Side-chain swaps in a minibinder against a HicA family toxin

The target was a type II toxin-antitoxin system HicA family toxin from Ignavibacteriota: MSHRLSNVSLQVLRKYLQQCGCEYQRAKGGHEKWVKDGFTRPIVLQSHIDPVPERIVKQCLSLLGVSRKEFERALEEL

The starting binder was a helical miniprotein of 76 residues: QSIFEEVYEDLVNISPEELEEEYRQYKSPEEIREAAEYDEEDMRHILAEAVRRGIITEEEAEEHLRKFRERLAALQ

Backbone model:
């Protein structure tokens, strides 16, 4: 069974980031930042793009250190 | 392959058509410029990490960044 990172809604991703302990920061130009201690850089999302592009979801998981399986399981419990 | 390696490969292999399609969603030249600033910053960080991991050299990272900047300029 393939793990899908496409069609992740912006609202779902925001909820997941909060659950992971990330903090929201407003940024200019229709962007938002999510930060957490230990990140080498903030997660940057485009606040009006829904669903979130798959490449951006991958960037979130890479920074969080979360596998595809962990993410998929977390989404099922949301 | 690690999810970071996928992130790196997605960015360096994104086609001009794919990038243009993503940018078509923006409503104004100002939004496009701001998106390009964020995408360039993300590319710099990802390329720096790729160098730290030994995936590419600094010279290869600089060439990737140069090409990416040219593509962003074409969208603006």
């Amino acid at each position: 069974m393939s793990h899908r990172l496409s069609n992740v809604s912006l609202q779902v991703l925001r909820k997941y980031l909060q659950q992971c302990g990330c903090e929201y920061q407003r940024a200019k130009g229709g962007h938002e930042k999510w930060v957490k201690d230990g990140f080498t850089r903030p997660i940057v999302l485009q606040s009006h793009i829904d669903p979130v592009p798959e490449r951006i979801v991958k960037q979130c998981l890479s920074l969080l250190g979360v596998s595809r399986k962990e993410f998929e399981r977390a989404l099922e419990e949301l | 392959q690690s999810i970071f390696e996928e992130v790196y490969e997605d960015l360096v292999n994104i086609s001009p058509e794919e990038l243009e399609e993503e940018y078509r969603q923006y409503k104004s030249p100002e939004e496009i410029r701001e998106a390009a600033e964020y995408d360039e910053e993300d590319m710099r960080h990802i390329l720096a990490e790729a160098v730290r991991r030994g995936i590419i050299t600094e010279e290869e990272a600089e060439e990737h960044l140069r090409k990416f900047r040219e593509r962003l300029a074409a969208l603006q």

The site combined a target helix bearing R55, K58, Q59 and S62 with strands and loops bearing K28, H31, K33, R41, V44 and Q46, a surface rich in positive charge. In binder helix 1, I3, E6, V7 and D10 gathered around target K58. Binder E22, in helix 2, paired with target R55, and the following loop reached target Q46, H48 and I49. In binder helix 3, Y38 lay against target H31 and V44, while H45 and I46 met target R41.

All structures and outcomes here were computed predictions, and none was measured in a laboratory. Each variant was built on the best design so far, called the reference, and compared with it. Swaps always name binder residues.

1. The first variant combined I3V in helix 1 with E31D in helix 3. I3 had rested against target K58, L61 and S62, whereas E31 had no lasting partner. The variant ranked worse, and the starting design remained the reference. V3 kept target K58 and S62 but no longer reached L61, and D31 touched target G29. Valine is one carbon smaller than isoleucine, so thinner packing was a plausible cause, although the two swaps were not separated.

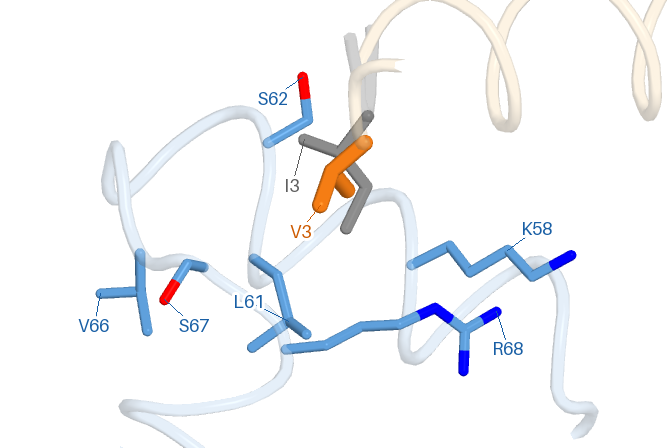
I3V is shown near target K58, L61 and S62, with the old side chain gray, the new one orange and target residues blue. Dashes in these pictures mark polar contacts in a single prediction; the description keeps to bonds found in a majority of the models.

2. The single swap D42N changed a helix 3 aspartate that had only grazed target R41 and Q59. The modelled interface improved greatly, and this variant became the reference. N42 formed a hydrogen bond to target Q59. Elsewhere, binder I14 settled against target R55, while binder E22 gained contact with target I49 and took over from binder Y26 in hydrogen bonding to target Q46. Asparagine is about the size of aspartate, but it is neutral and can donate hydrogen bonds. The gain probably came from replacing a poorly paired charge, which is costly to withdraw from water, with an amide that found a partner.

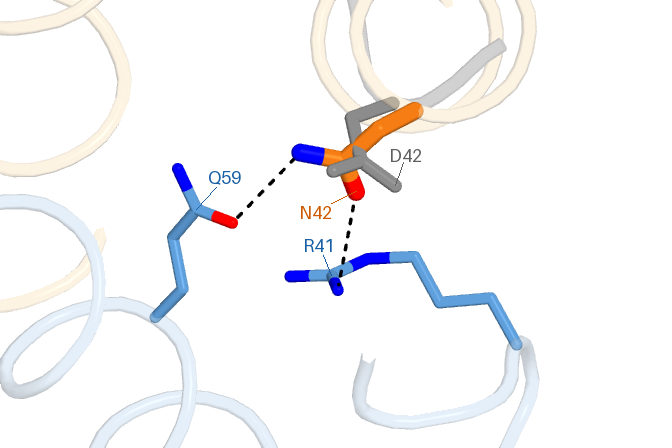
D42N is shown with target R41 and Q59.

3. Next, I3E put a carboxylate where isoleucine had lain against target K58, L61 and S62. By the model, this variant was far less likely to bind, and it was dropped. The binder could not be placed reliably, so no new contacts could be read. Even beside a lysine, the position seemed to need nonpolar packing more than a complementary charge.

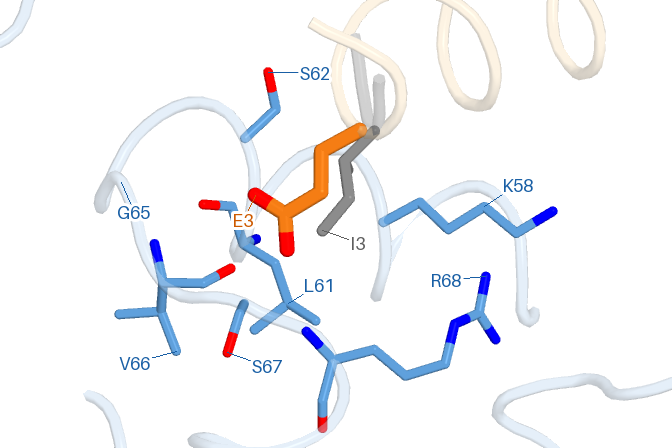
I3E is laid onto the earlier design's pose, near target K58, L61 and S62.

4. E6Y replaced a helix 1 glutamate that had leaned on target K58 and formed salt bridges with both K58 and R68. The swap was computed to be strongly unfavorable, leaving the reference unchanged. No dependable arrangement of the complex emerged. A neutral tyrosine cannot make those salt bridges, and their loss was the likely cause, perhaps compounded by the bulk of the ring.

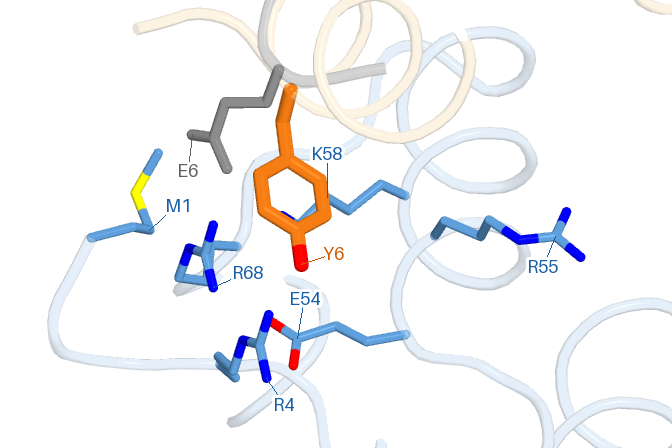
E6Y is overlaid on the earlier design's pose, with target R55, K58 and R68.

5. I3A and E22R were tried together. I3 had covered target K58, L61 and S62, and E22 had a hydrogen bond to target Q46, contact with I49 and a salt bridge to R55. The pair ranked far worse and was discarded. The binder's position became uncertain. Alanine presumably gave up much of the packing, and arginine would have brought a like charge toward target R55. Either might have been enough.

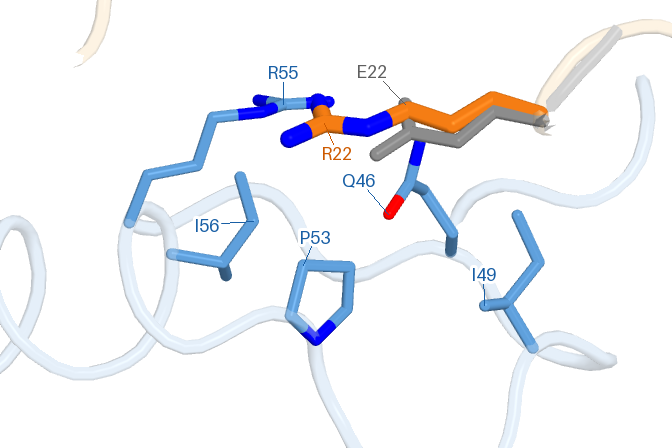
E22R is laid onto the earlier design's pose, beside target Q46, I49 and R55.

6. This variant carried I3Y, Y26T and H45Q. I3 had sat on the target helix, loop residue Y26 against target H31 and H48, and H45 against target R41. It was far inferior by the score and was not kept. With no trustworthy model of the complex, contacts could not explain the result. Tyrosine may have been too large for position 3, but the other swaps could also have contributed.

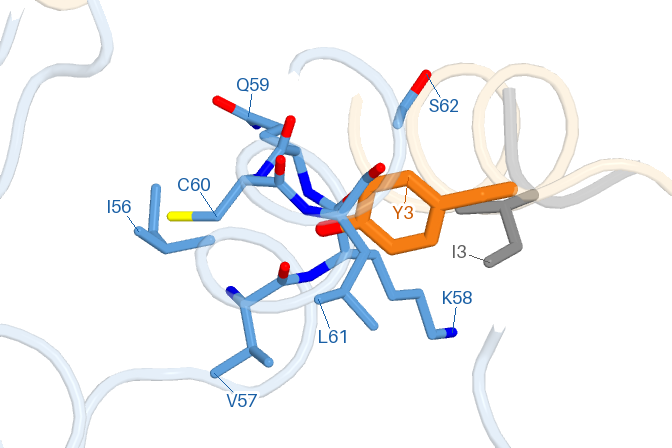
I3Y is superimposed on the earlier design's pose, with target K58, Q59, L61 and S62.

7. Y26P in the loop was paired with E34I in helix 3. Y26 had touched target H31 and H48, while E34 had lain on target K28 and G29 and hydrogen bonded to the G29 backbone. The variant ranked better, and both swaps entered the reference. P26 made no persistent contact, I34 kept the packing against target K28 and G29, and binder Y38 gained a hydrogen bond to the K28 backbone. Binder E6 lost its packing on target K58, and binder E22 let go of target Q46 and I49. The contacts alone did not explain the gain. Proline may have stiffened the loop, or isoleucine may have suited the nonpolar stem of target K28.

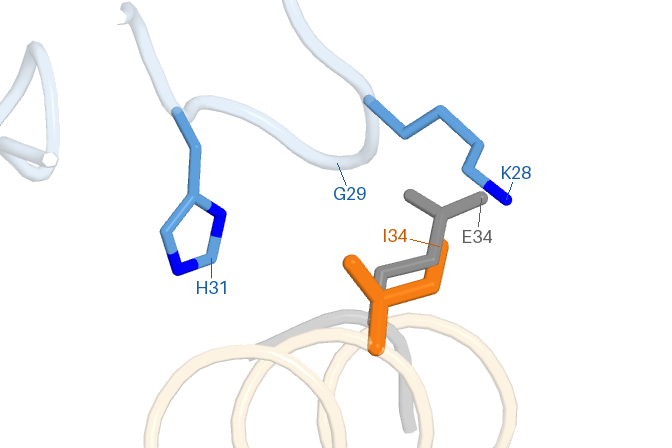
E34I is shown beside target K28, G29 and H31.

8. Y38K and H45W both altered helix 3. Besides its bond to the target K28 backbone, Y38 had contacted target H31, K33 and V44, and H45 had met target R41. The modelled interface deteriorated sharply, so the reference stood. W45 still lay against target R41, but K38 kept only the packing with target H31 and placed its positive charge close to target K33. Repulsion and the loss of the ring's contacts offered the likeliest explanation, though an effect of the tryptophan was not excluded.

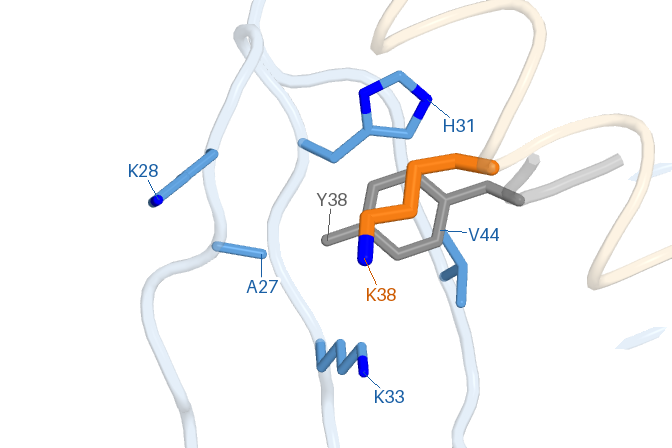
Y38K is shown among target K28, H31, K33 and V44.

9. L11D, E22D and Y38W came as a set. L11 had brushed target R55 and Q59, E22 had paired with R55, and Y38 had spanned target K28, H31, K33 and V44. The set was computed to be highly unfavorable and was rejected. The binder docked differently: W38 lay against target Q46, I49, P53 and I56, with a backbone hydrogen bond to Q46, and D11 skimmed target V44. D22 still paired with target R55. The larger ring may not have fitted the old location, or the new charge at position 11 may have disturbed the binder. Extensive contacts at one residue did not make a better interface overall.

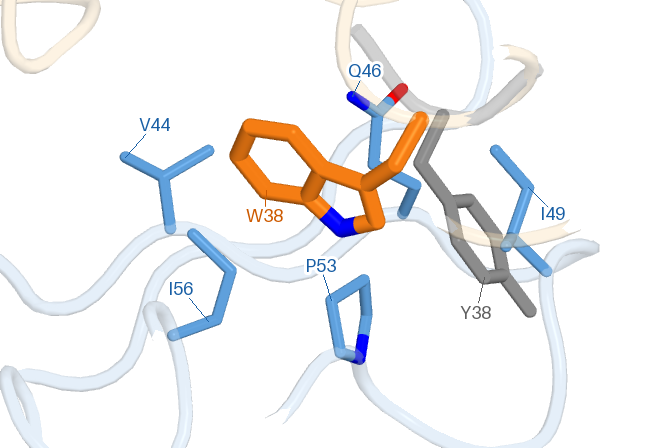
Y38W is shown with the old binder laid onto the new pose, near target Q46, I49, P53 and I56.

10. I34E restored the original glutamate, and I46F enlarged another helix 3 residue. I34 had rested on target K28 and G29, and I46 on target R41 and Q59. This variant ranked far below the reference and was set aside. E34 hardly reached target K28, and F46 left target R41 to lie against Q59 and L63. Binder Y38 lost its backbone hydrogen bond, although binder E6 and E31 gained packing on target K58 and G29, respectively. Both the reversal at position 34 and the shift away from target R41 plausibly mattered.

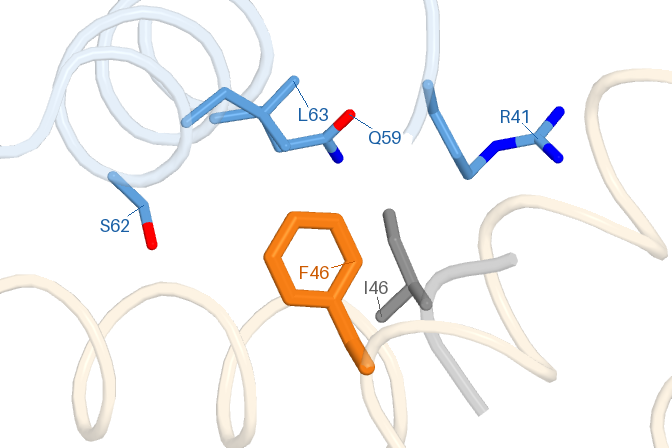
I46F is shown with target R41, Q59, S62 and L63.

11. Y38D, N42Q and H45V ran along one face of helix 3. Y38 had contacted target K28, H31, K33 and V44, N42 had hydrogen bonded to target R41 and Q59, and H45 had leaned on R41. The variant was superior by the score and became the reference. D38 formed a salt bridge with target K33 and both touched and hydrogen bonded to H31. Q42 kept the bond to target R41, packed against R41 and V44, and bonded to the P42 backbone, while V45 stayed on R41. Binder E22 traded its salt bridge with target R55 for hydrogen bonds to target H31 and Q46, and binder E6 regained its packing on target K58. Binder I34 and I46 lost target G29 and Q59, respectively. A complementary charge at 38 and a longer amide at 42 were reasonable explanations, but neither was tested alone.

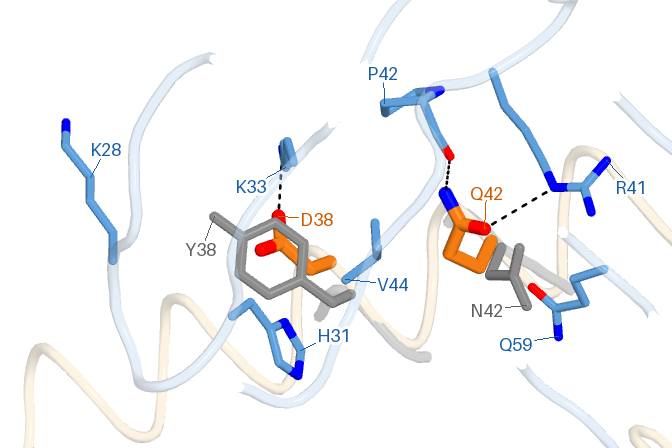
Y38D and N42Q are shown with target H31, K33, R41, P42 and V44.

12. I46L moved the branch point of a side chain that had rested on target R41. The model judged the variant less likely to bind, and isoleucine was retained. L46 touched target R41 and Q59, and binder I34 regained target G29. However, binder Q42 lost its packing on target R41 and its hydrogen bonds to R41 and P42. A change of shape alone had apparently unsettled the polar contacts one helical turn away.

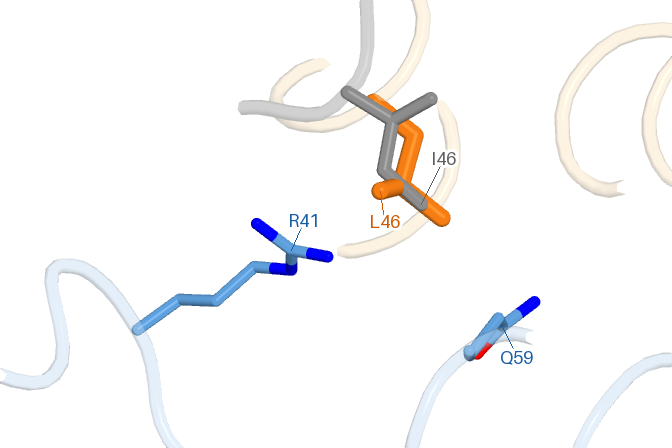
I46L is shown next to target R41 and Q59.

13. E6L, E22L and D38A replaced three acids with nonpolar residues. E6 had paired with target K58 and R68, E22 had bonded to target H31 and Q46, and D38 had engaged target H31 and K33. The combination ranked far worse and was not carried forward. The prediction settled on no reliable binding mode. Removing polar anchors from all three helices probably cost more than nonpolar contact could repay, though the share of each swap was unknown.

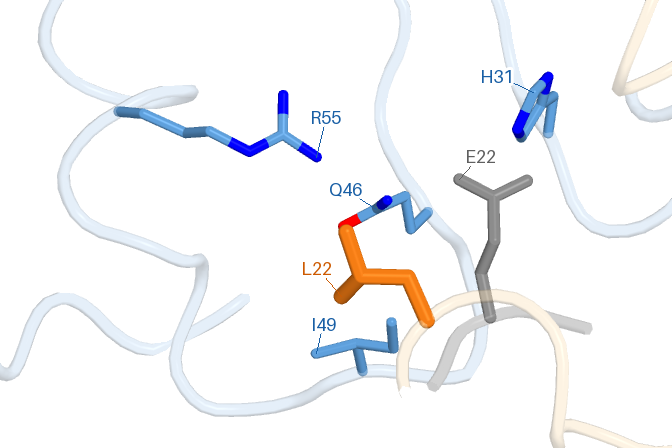
E22L is laid onto the earlier design's pose, near target H31, Q46, I49 and R55.

14. I3E was applied to the current reference, in which I3 had contacted target K58 and S62. It was computed to be very unfavorable, and the reference was kept. As in variant 3, the binder had no credible placement. The intervening improvements evidently had not made a charged residue tolerable here.

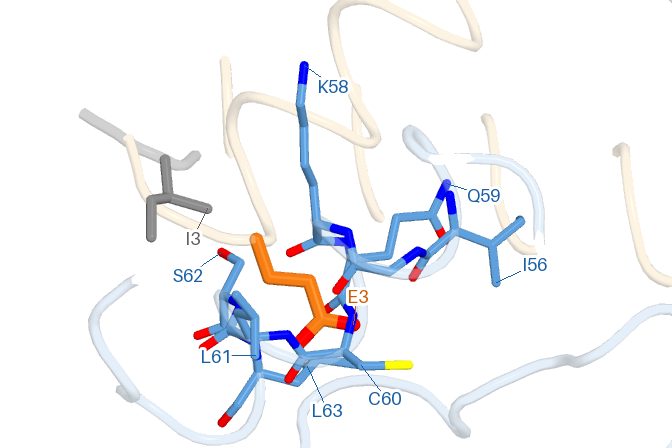
I3E is overlaid on the earlier design's pose, with target K58, Q59, L61 and S62.

15. E22P changed the helix 2 glutamate that had hydrogen bonded to target H31 and Q46. The modelled interface deteriorated, so glutamate stayed. P22 touched target Q46 but made neither bond. Proline has no polar side-chain group and tends to distort helices, and either property could have accounted for the decline.

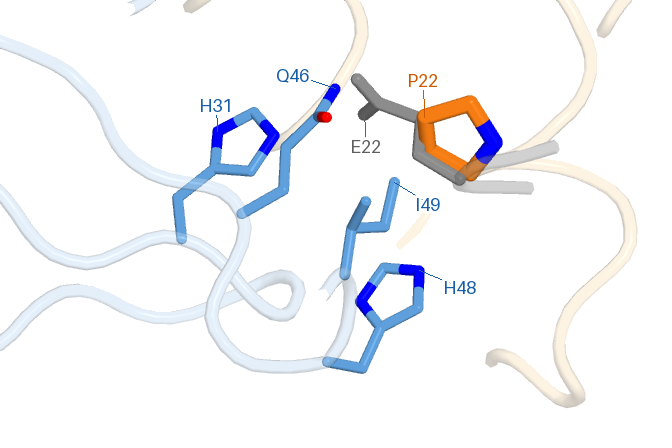
E22P is shown with target H31, Q46, H48 and I49.

16. L11F, A35I and Q42E were combined. L11 had made only glancing contact with target R55, as had A35 with target G29 and H31, whereas Q42 had engaged target R41, P42 and V44. The result was inferior by the score and was not adopted. F11 pressed against target R55 and Q59, and I35 against target G29 and H31. E42 formed a salt bridge with target R41 and a hydrogen bond to Q59, but gave up P42 and V44. Binder E41 also paired with target R41, while binder I46 lost that arginine and binder K27 lost its bond to the target G29 backbone. Together with variant 2, this suggested that position 42 preferred an amide to an acid, although the two bulkier residues might also have been responsible.

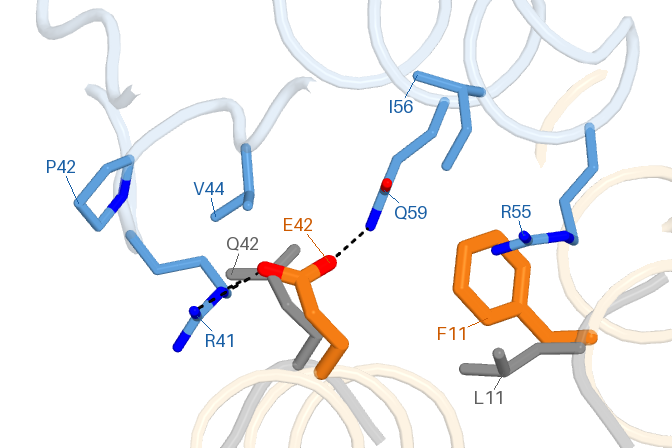
Q42E and L11F are shown with target R41, P42, V44, R55 and Q59.

17. L11S in helix 1 accompanied E18F in helix 2. L11 had lightly touched target R55, and E18 had formed a salt bridge with it. By the model, the variant was much less likely to bind, and the reference did not change. Its docking was too uncertain to interpret. Phenylalanine could not have kept the salt bridge, and serine may have weakened the binder's own packing.

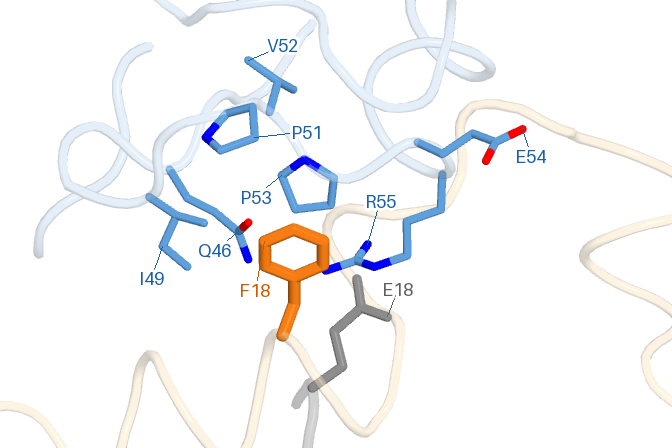
E18F is laid onto the earlier design's pose, near target I49, P53 and R55.

The best design overall was variant 11: QSIFEEVYEDLVNISPEELEEEYRQPKSPEEIRIAAEDDEEQMRVILAEAVRRGIITEEEAEEHLRKFRERLAALQ

It differed from the start by Y26P, E34I, Y38D, D42Q (by way of N42) and H45V. It ranked far better than the starting design, and its interface was predicted with confidence.

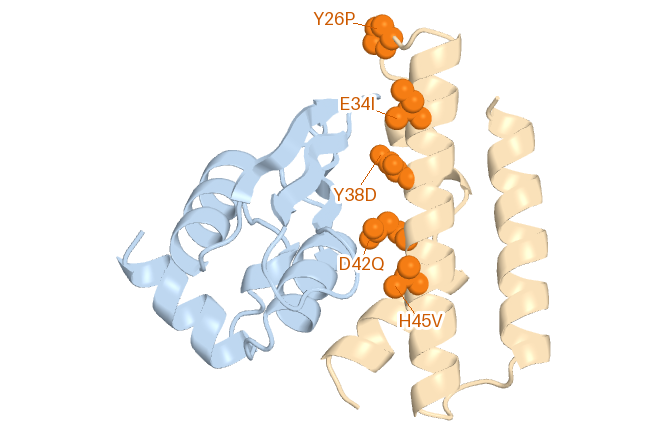
The whole final complex is shown with the target pale blue, the binder pale orange and the side chains that differ from the start as orange spheres.

Against this target, the predictions favored acidic side chains facing the basic residues, supported by closely fitted nonpolar ones. Around target K58, the favored binder offered I3 and V7 for packing and E6 and D10 for salt bridges. Single swaps supported keeping I3 and E6, and every variant with a smaller, aromatic or charged residue at position 3 ranked lower. Binder I14 and E18 attended to target R55, while binder E22 supplied hydrogen bonds to target H31 and Q46.

On helix 3, the predictions most clearly favored a neutral amide at position 42, near target R41, and isoleucine over leucine at 46. An aspartate at 38 facing target H31 and K33 was favored only as part of a group of swaps, as were I34, V45 and the loop residue P26. The predictions argued against an acid at 3 or 42, tyrosine at 6 and proline at 22. Less directly, they argued against positive charge at 22 or 38, tryptophan at 38, phenylalanine at 46, and exchanging the interface acids for nonpolar residues.